User: What is the target?

Advisor: It is pyrrolidone-carboxylate peptidase from Cyanobacteriota. The site is a largely hydrophobic helix face, bordered by loops, a second helix and several arginines.

User: The target sequence is: MLLTTFAPWRAHQPSNAADDLVAYLQQQQQIPPGTTVLRHIPVSFELAPIRVMAKLVELRSPMVVCCGMAEGRSHLHLERYGKGKDIALESSLPLAELLVNTHLSGISDDAGTYVCNHLYYRLLEAIAQHRWPVQALFVHIPPLSPATRPIFAHDLALILKRLAVLASRSA

The starting minibinder, 82 residues long, is: NDDDDNSGLDEIDKKAESVARMLLKGLRKHPAAKQTFASVGYDLDAMTVTQFFRAFRSGEPAVSAGLDRLFSDAYAEAMERQ

Predicted complex (target, then binder):
């Protein structure tokens, strides 16, 4: 399974909440075994899809989970759709089952119009066009506080564990 | 159709090679990619899709270094404009 986070990209945001949360899970040894973590994906419409897909090809991984920050949200969200100009591509994953016993997580129907949505759309598009035996998910993580970090860490760790089980059944 | 290929590609790898074809096409269109890969010893215009795909699957350091340099240069340029 491949797990990705975006790089920090502005001086007033010296870190990325999704990257910070994944680093916290690494420190706590809560990333599932057999997971490759690719941190600091460039915030670039052209380069982010290339970086992630190149790594999937290298690893021969059946699963990719991309994490990004969502400043305007209060919940960790699993993105149902990656949206192009005139089309929405749906995740093949059982999103509701991934959320069982999570505390502050939900499903989003709109990943926005920035690099996060574009990466997700390009992954889902490539999977469909090439009949590529890969499943993709985008996870949006709100800003972290001392109160919310342990809650989102619990939820993300649980989701990743379930995704790793699904990925092992695909292998 | 690909049965005479002695590369050892299975059906999963054939689909991944199709994705690698798209990636190489995308890199050839990127403004800085040809120069960056040339700096690590790769001519993106001369590479075949099979060579590109196999370099990824073998973990070829020069291809990974080309991607990493391309990303690092793009990030540094974005930070300089702030």
């Amino acid at each position: 399974m491949l797990l990705t986070t975006f790089a920090p990209w502005r001086a007033h945001q010296p870190s990325n909440a999704a990257d910070d949360l994944v680093a916290y899970l690494q420190q706590q040894q809560q990333i599932p075994p057999g997971t490759t973590v690719l941190r600091h994906i460039p915030v670039s419409f052209e380069l982010a899809p290339i970086r992630v897909m190149a790594k999937l090809v290298e690893l021969r991984s059946p699963m990719v989970v991309c994490c990004g920050m969502a400043e305007g949200r209060s919940h960790l969200h699993l993105e149902r759709y990656g949206k192009g100009k005139d089309i929405a591509l749906e995740s093949s994953l059982p999103l509701a089952e991934l959320l069982v016993n999570t505390h502050l997580s939900g499903i989003s129907d709109d990943a926005g119009t920035y690099v996060c949505n574009h990466l997700y759309y390009r992954l889902l598009e490539a999977i469909a066009q090439h009949r590529w035996p890969v499943q993709a998910l985008f996870v949006h993580i709100p800003p972290l506080s001392p109160a919310t970090r342990p809650i989102f860490a619990h939820d993300l760790a649980l989701i990743l564990k379930r995704l790793a089980v699904l990925a092992s059944r695909s292998a | 159709n690909d049965d005479d290929d002695n590369s050892g590609l299975d059906e999963i790898d054939k689909k991944a090679e199709s994705v690698a074809r798209m990636l190489l096409k995308g890199l050839r269109k990127h403004p800085a990619a040809k120069q960056t890969f040339a700096s690590v010893g790769y001519d993106l215009d001369a590479m075949t899709v099979t060579q590109f795909f196999r370099a990824f699957r073998s973990g070829e350091p020069a291809v990974s270094a080309g991607l990493d340099r391309l990303f690092s240069d793009a990030y540094a340029e974005a930070m300089e404009r702030q």

How do they meet?

Advisor: Every structure and binding change here is a computed prediction, not an experimental observation. Binder Val19, Met22, Leu23 and Leu27, in the first helix, cover target Ile50, Met53, Ala54 and Val57. Binder Asp13 and Asp68 form salt bridges with target Arg60 and Arg51, respectively.

User: Assume the first trial introduces L23Q and Q82Y. Is binding predicted to drop?

Advisor: Yes, it is predicted to drop sharply. Binder Leu23 normally sits against target Ile50, Met53 and Ala54, while binder Gln82 hydrogen-bonds to the backbone of target Trp9 and Ala11. The variant cannot be placed reliably. Burying a polar glutamine may be costly, but either mutation could be responsible.

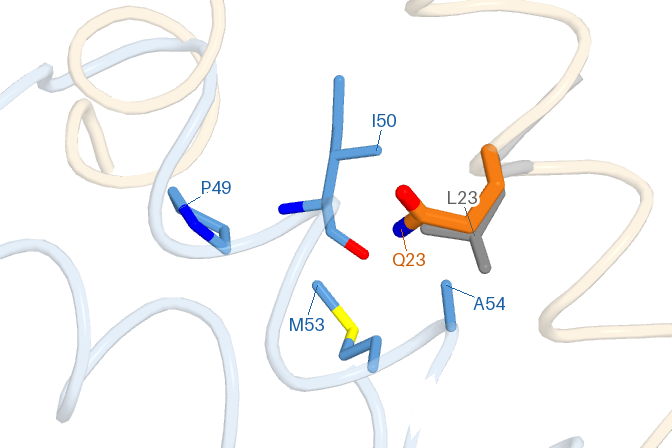
L23Q overlaid on the parent pose near target Ile50, Met53 and Ala54, with the old side chain gray, the new one orange and target residues blue. The close-ups each come from a single predicted structure, whose polar contacts are dashed; the text goes by what most predictions agree on, which may be fewer bonds.

User: What's the likely effect of L70V with F71P?

Advisor: Likely a large loss in binding, again without a dependable pose. In the parent sequence, both loop residues touch target Leu47, and binder Phe71 also reaches target Pro42 and Arg51. Shrinking both may remove too much hydrophobic cover. The starting design stays.

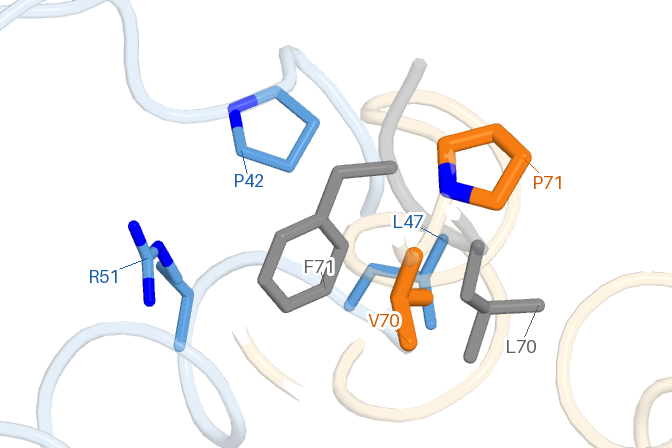
L70V and F71P overlaid on the parent pose beside target Pro42, Leu47 and Arg51.

User: What happens to binding with Y42I and F71P?

Advisor: It likely goes up greatly, and this becomes the parent sequence. Binder position 42 has no lasting target contact before or after, and Pro71 keeps only target Leu47. The pose shifts, however, bringing binder Ala16 against target Val57 and letting the backbone of binder Leu67 hydrogen-bond to target Arg51. That reseating may explain the gain. F71P also appears in the previous trial, so its partner mutation evidently matters.

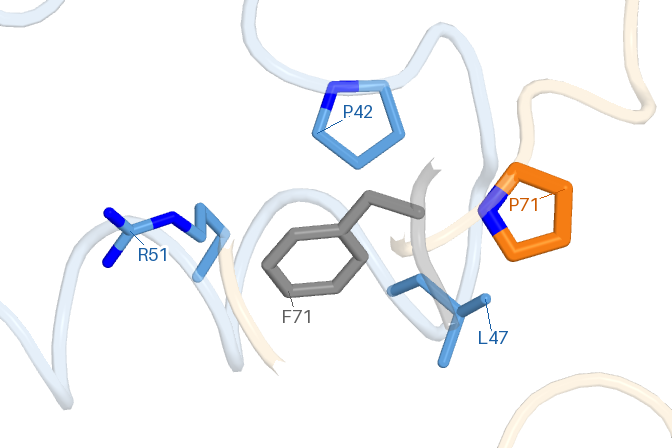
F71P with target Pro42, Leu47 and Arg51.

User: Briefly, what is the expected effect of F56V and Y75E?

Advisor: They are expected to enhance binding, and both carry forward. Val56, in the binder's third helix, keeps phenylalanine's contacts with target Ala54 and Val57 and adds Glu58. Binder Glu75 gives up tyrosine's packing against target Trp9, Arg10 and Ala11. Meanwhile, binder Arg57 gains a hydrogen bond to the target's Glu58 backbone. A smaller residue may let the helix settle better, though neither mutation is tested alone.

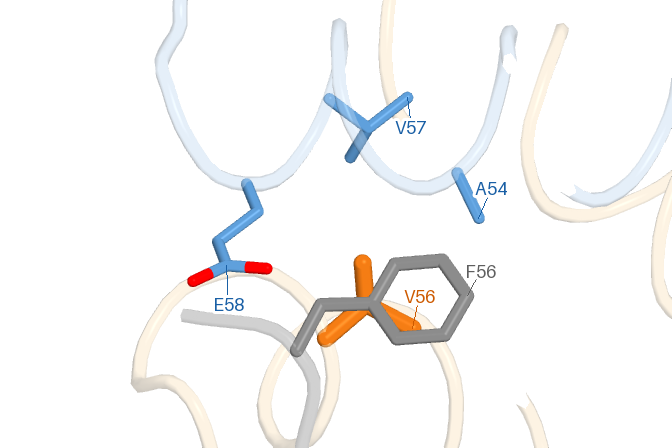
F56V with target Ala54, Val57 and Glu58.

User: Is the effect of L23E and V56Y on affinity positive, negative or null?

Advisor: Strongly negative, as modelled, so neither is kept. Binder Glu23 retains leucine's neighbours and hydrogen-bonds to the backbone of target Ala54, but that probably cannot repay burying an acidic group. Binder Tyr56 loses valine's contact with target Glu58, and binder Arg57 loses its hydrogen bond there.

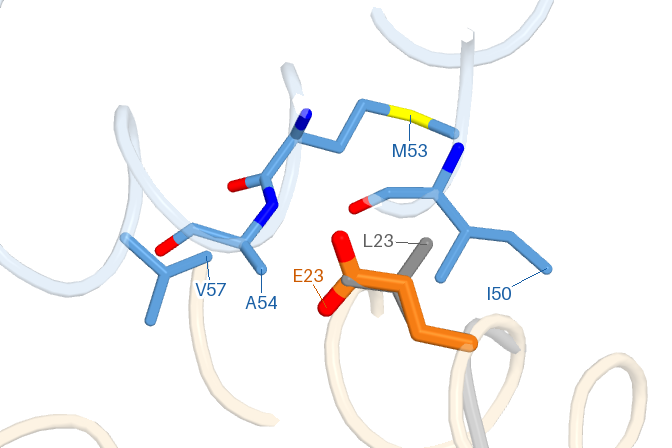
L23E among target Ile50, Met53, Ala54 and Val57.

User: Suppose V56L and D68E are introduced. Is binding predicted to drop?

Advisor: No, it is predicted to stay level, and the parent sequence stands. Binder Leu56 holds target Ala54 and Val57 but not Glu58. Binder Glu68 only grazes target Arg51, where aspartate makes a salt bridge, which suggests that bridge is dispensable here.

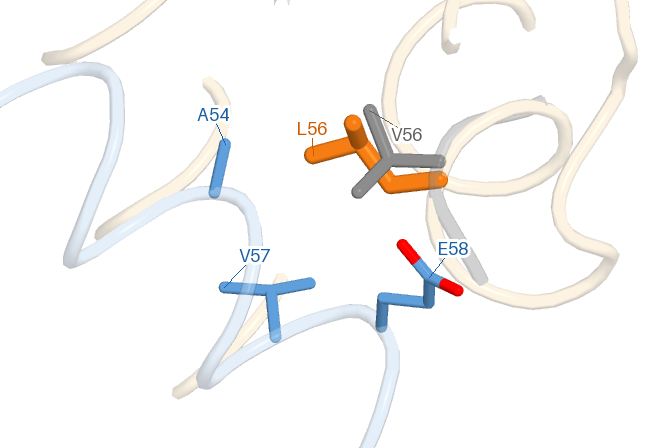
V56L beside target Ala54, Val57 and Glu58.

User: What's the likely effect of M22V and L67M?

Advisor: Likely no real change, so neither is adopted. Binder Val22 loses methionine's packing against target Met53. Binder Met67 reproduces leucine's contacts with target Arg51 and Ala54, including the backbone hydrogen bond, which needs no particular side chain. A new contact between binder Leu70 and target Arg51 may offset the losses.

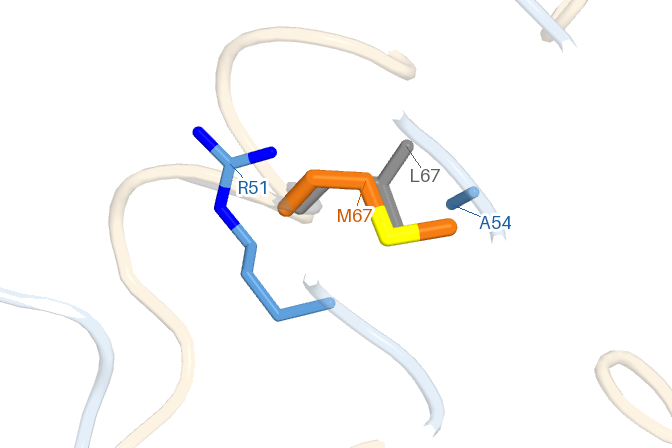
L67M with target Arg51 and Ala54.

User: What happens to binding in the variant with G26Q and V56L?

Advisor: It likely stays put, as does the parent sequence. Where glycine hardly reaches target Ile50, binder Gln26 rests against it and hydrogen-bonds to target Arg122. Binder Leu56 again misses target Glu58, and binder Ala33 leaves target Leu47, so gains and losses may cancel.

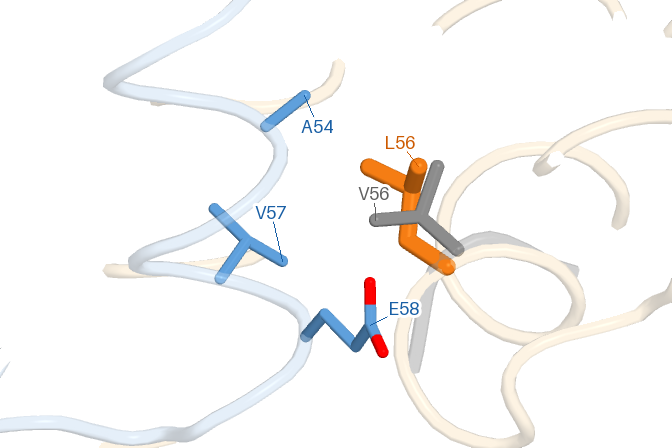
V56L near target Ala54, Val57 and Glu58.

User: In short, what is expected from I12W and V56N?

Advisor: They are expected to have essentially no effect on binding and are not retained. Binder Trp12 adds target Val57 and Trp132 to isoleucine's contacts with Arg60 and Pro133. Binder Asn56 trades contact with target Glu58 for a hydrogen bond to the target's Ala54 backbone. Binder Lys15 loses its bond to the backbone of target Arg131, perhaps balancing the extra packing.

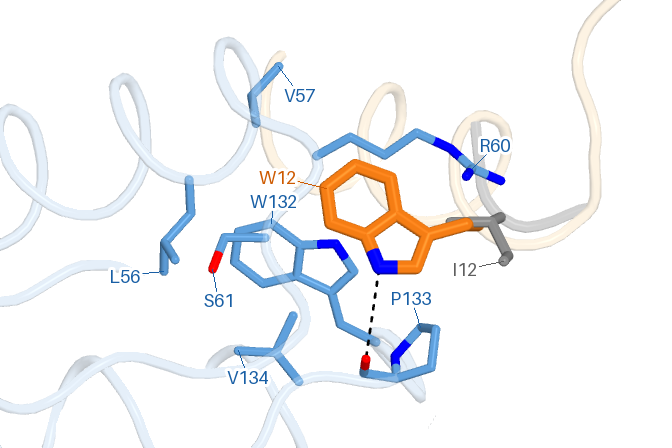
I12W with target Val57, Arg60, Trp132 and Pro133.

User: Is the effect of V56L and S72D on affinity positive, negative or null?

Advisor: Null, by prediction, leaving the parent sequence unchanged. Binder Asp72 keeps serine's contact with target Val43 and adds Pro42, without gaining a salt bridge. Binder Leu56 once more covers only target Ala54 and Val57, apparently an adequate substitute for valine.

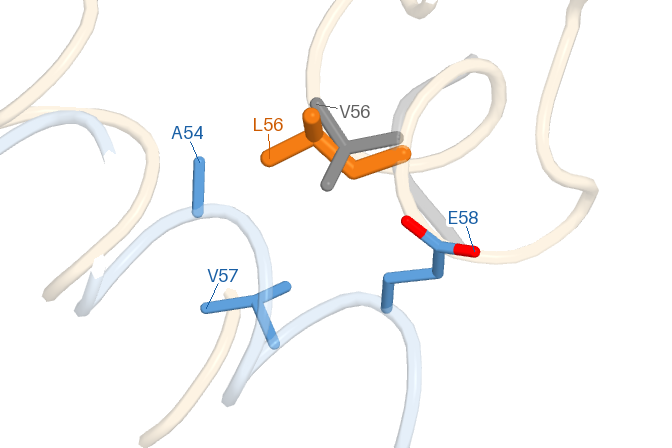
V56L alongside target Ala54, Val57 and Glu58.

User: Assume R57N and D68E are made. Is binding predicted to fall?

Advisor: No, it is predicted to hold level, and neither carries forward. Binder Asn57 merely brushes target Val57, Glu58 and Arg60, giving up arginine's packing and hydrogen bond, while binder Glu68 loses the bridge to target Arg51. Removing a positive charge beside target Arg60 may compensate.

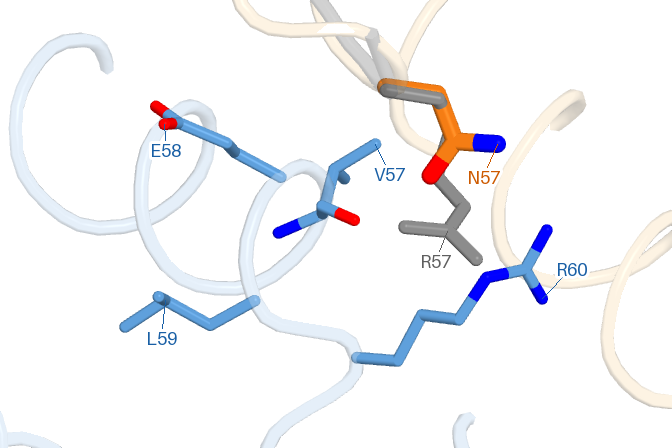
R57N with target Val57, Glu58 and Arg60.

User: What's the likely effect of D10S and L23M?

Advisor: Likely little change in binding, so the parent sequence remains. Binder position 10 makes no persistent contact with either side chain. Binder Met23 covers target Ile50, Met53 and Ala54 as leucine does. Set beside the glutamine and glutamate variants, this suggests the position needs hydrophobic character more than one exact shape.

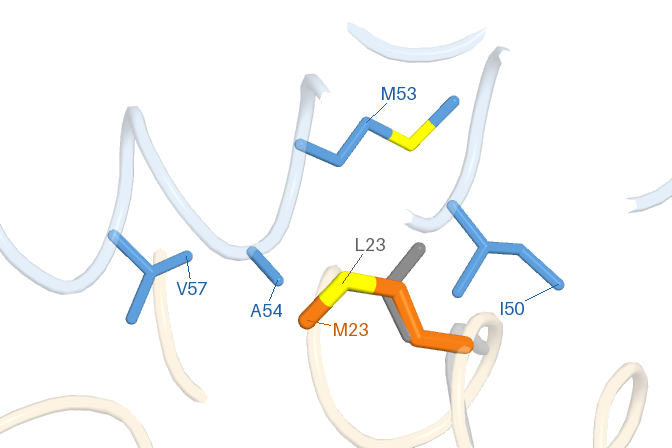
L23M among target Ile50, Met53, Ala54 and Val57.

User: What happens to binding with F53W and L70Y?

Advisor: It likely goes down steeply, and both are dropped. Binder Trp53 still meets target Val57, and binder Tyr70 extends beyond target Leu47 to Ile50 and Arg51. Yet binder Val56 loses target Glu58, and binder Arg57 loses its hold on target Val57 and Glu58. The larger rings may displace the third helix, though their effects cannot be separated.

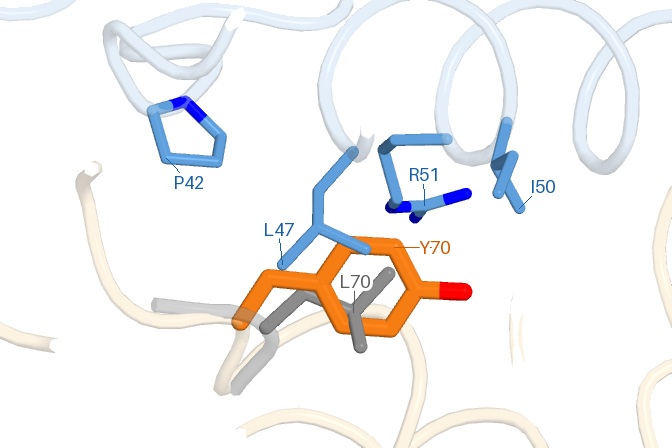
L70Y with target Pro42, Leu47, Ile50 and Arg51.

User: Briefly, what is the expected effect of D10S and I12L?

Advisor: No appreciable effect is expected, so neither is kept. Binder position 10 still lacks a stable contact, and Leu12 keeps target Pro133 but releases Arg60. Binder Asp13 loses its salt bridge and binder Arg57 its hydrogen bond. The contacts do not explain why this costs so little.

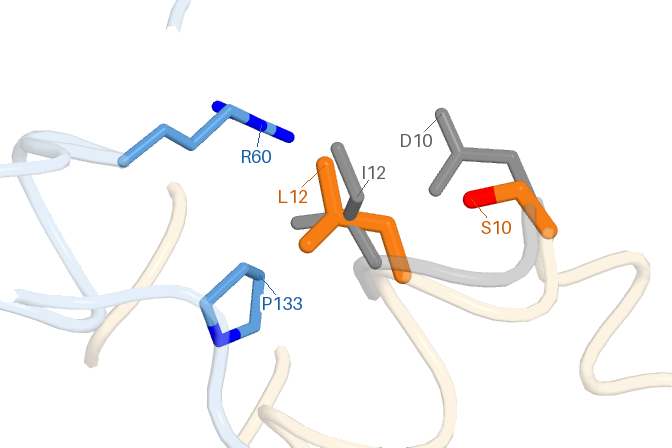
I12L and D10S with target Arg60 and Pro133.

User: Is the effect of L27T and V56H on affinity positive, negative or null?

Advisor: Negative, according to the prediction, so the parent sequence stays. Binder Thr27 scarcely reaches target Ile50, which leucine covers. Binder His56 keeps valine's contacts and adds hydrogen bonds to the backbone of target Ala54 and Glu58, while binder Arg57 loses its own. The lost hydrophobic packing may outweigh those additions, or the ring may fit poorly.

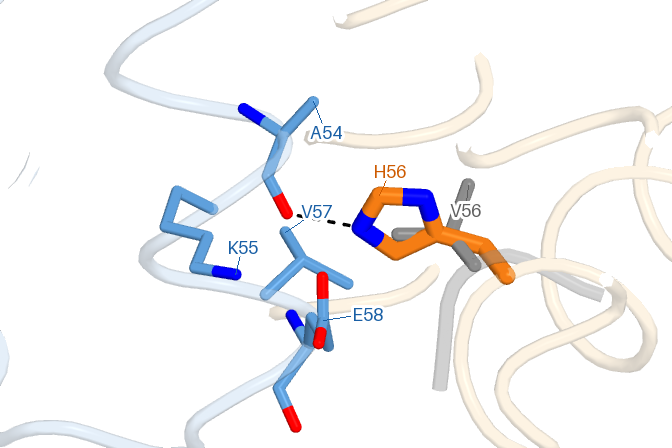
V56H with target Ala54, Lys55, Val57 and Glu58.

User: Which design ranks best overall?

Advisor: The one carrying Y42I, F56V, F71P and Y75E. It has a confidently modelled interface and is predicted to bind far better than the start. Its sequence is: NDDDDNSGLDEIDKKAESVARMLLKGLRKHPAAKQTFASVGIDLDAMTVTQFFRAVRSGEPAVSAGLDRLPSDAEAEAMERQ

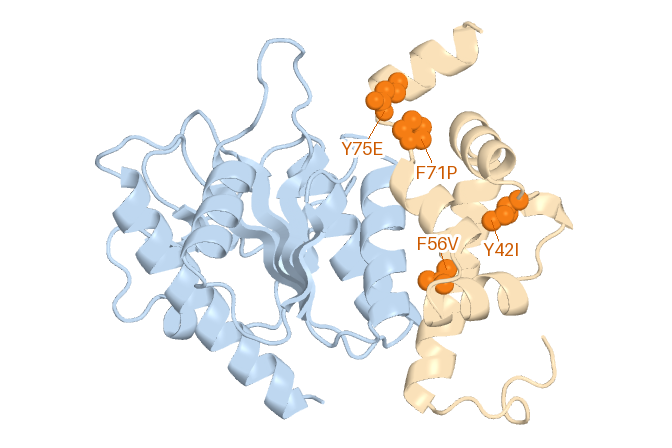
The final complex, with the target pale blue, the binder pale orange and side chains that differ from the start as orange spheres.

User: What does this target want from a binder?

Advisor: The predictions favor hydrophobic cover over target Leu47, Ile50, Met53, Ala54 and Val57. On the binder, that means Val19, leucine or methionine at 23, Leu27, Phe53, Leu70 and a modest side chain at 56, where valine, leucine and asparagine all appear acceptable. Binder Pro71 is favored together with Ile42, and Val56 together with Glu75.

Around that core, binder Ser18 hydrogen-bonds to target His130, the binder's Leu67 backbone to target Arg51, and binder Asp73 to the target loop from Val43 to Phe45. Binder positions 12, 57 and 68 seem tolerant, and extra contacts alone promise no gain.

With the caution that every mutation is tested in a pair, the predictions argue against polar residues at binder positions 23 and 27, rings at 56, and enlarging 53 and 70 together.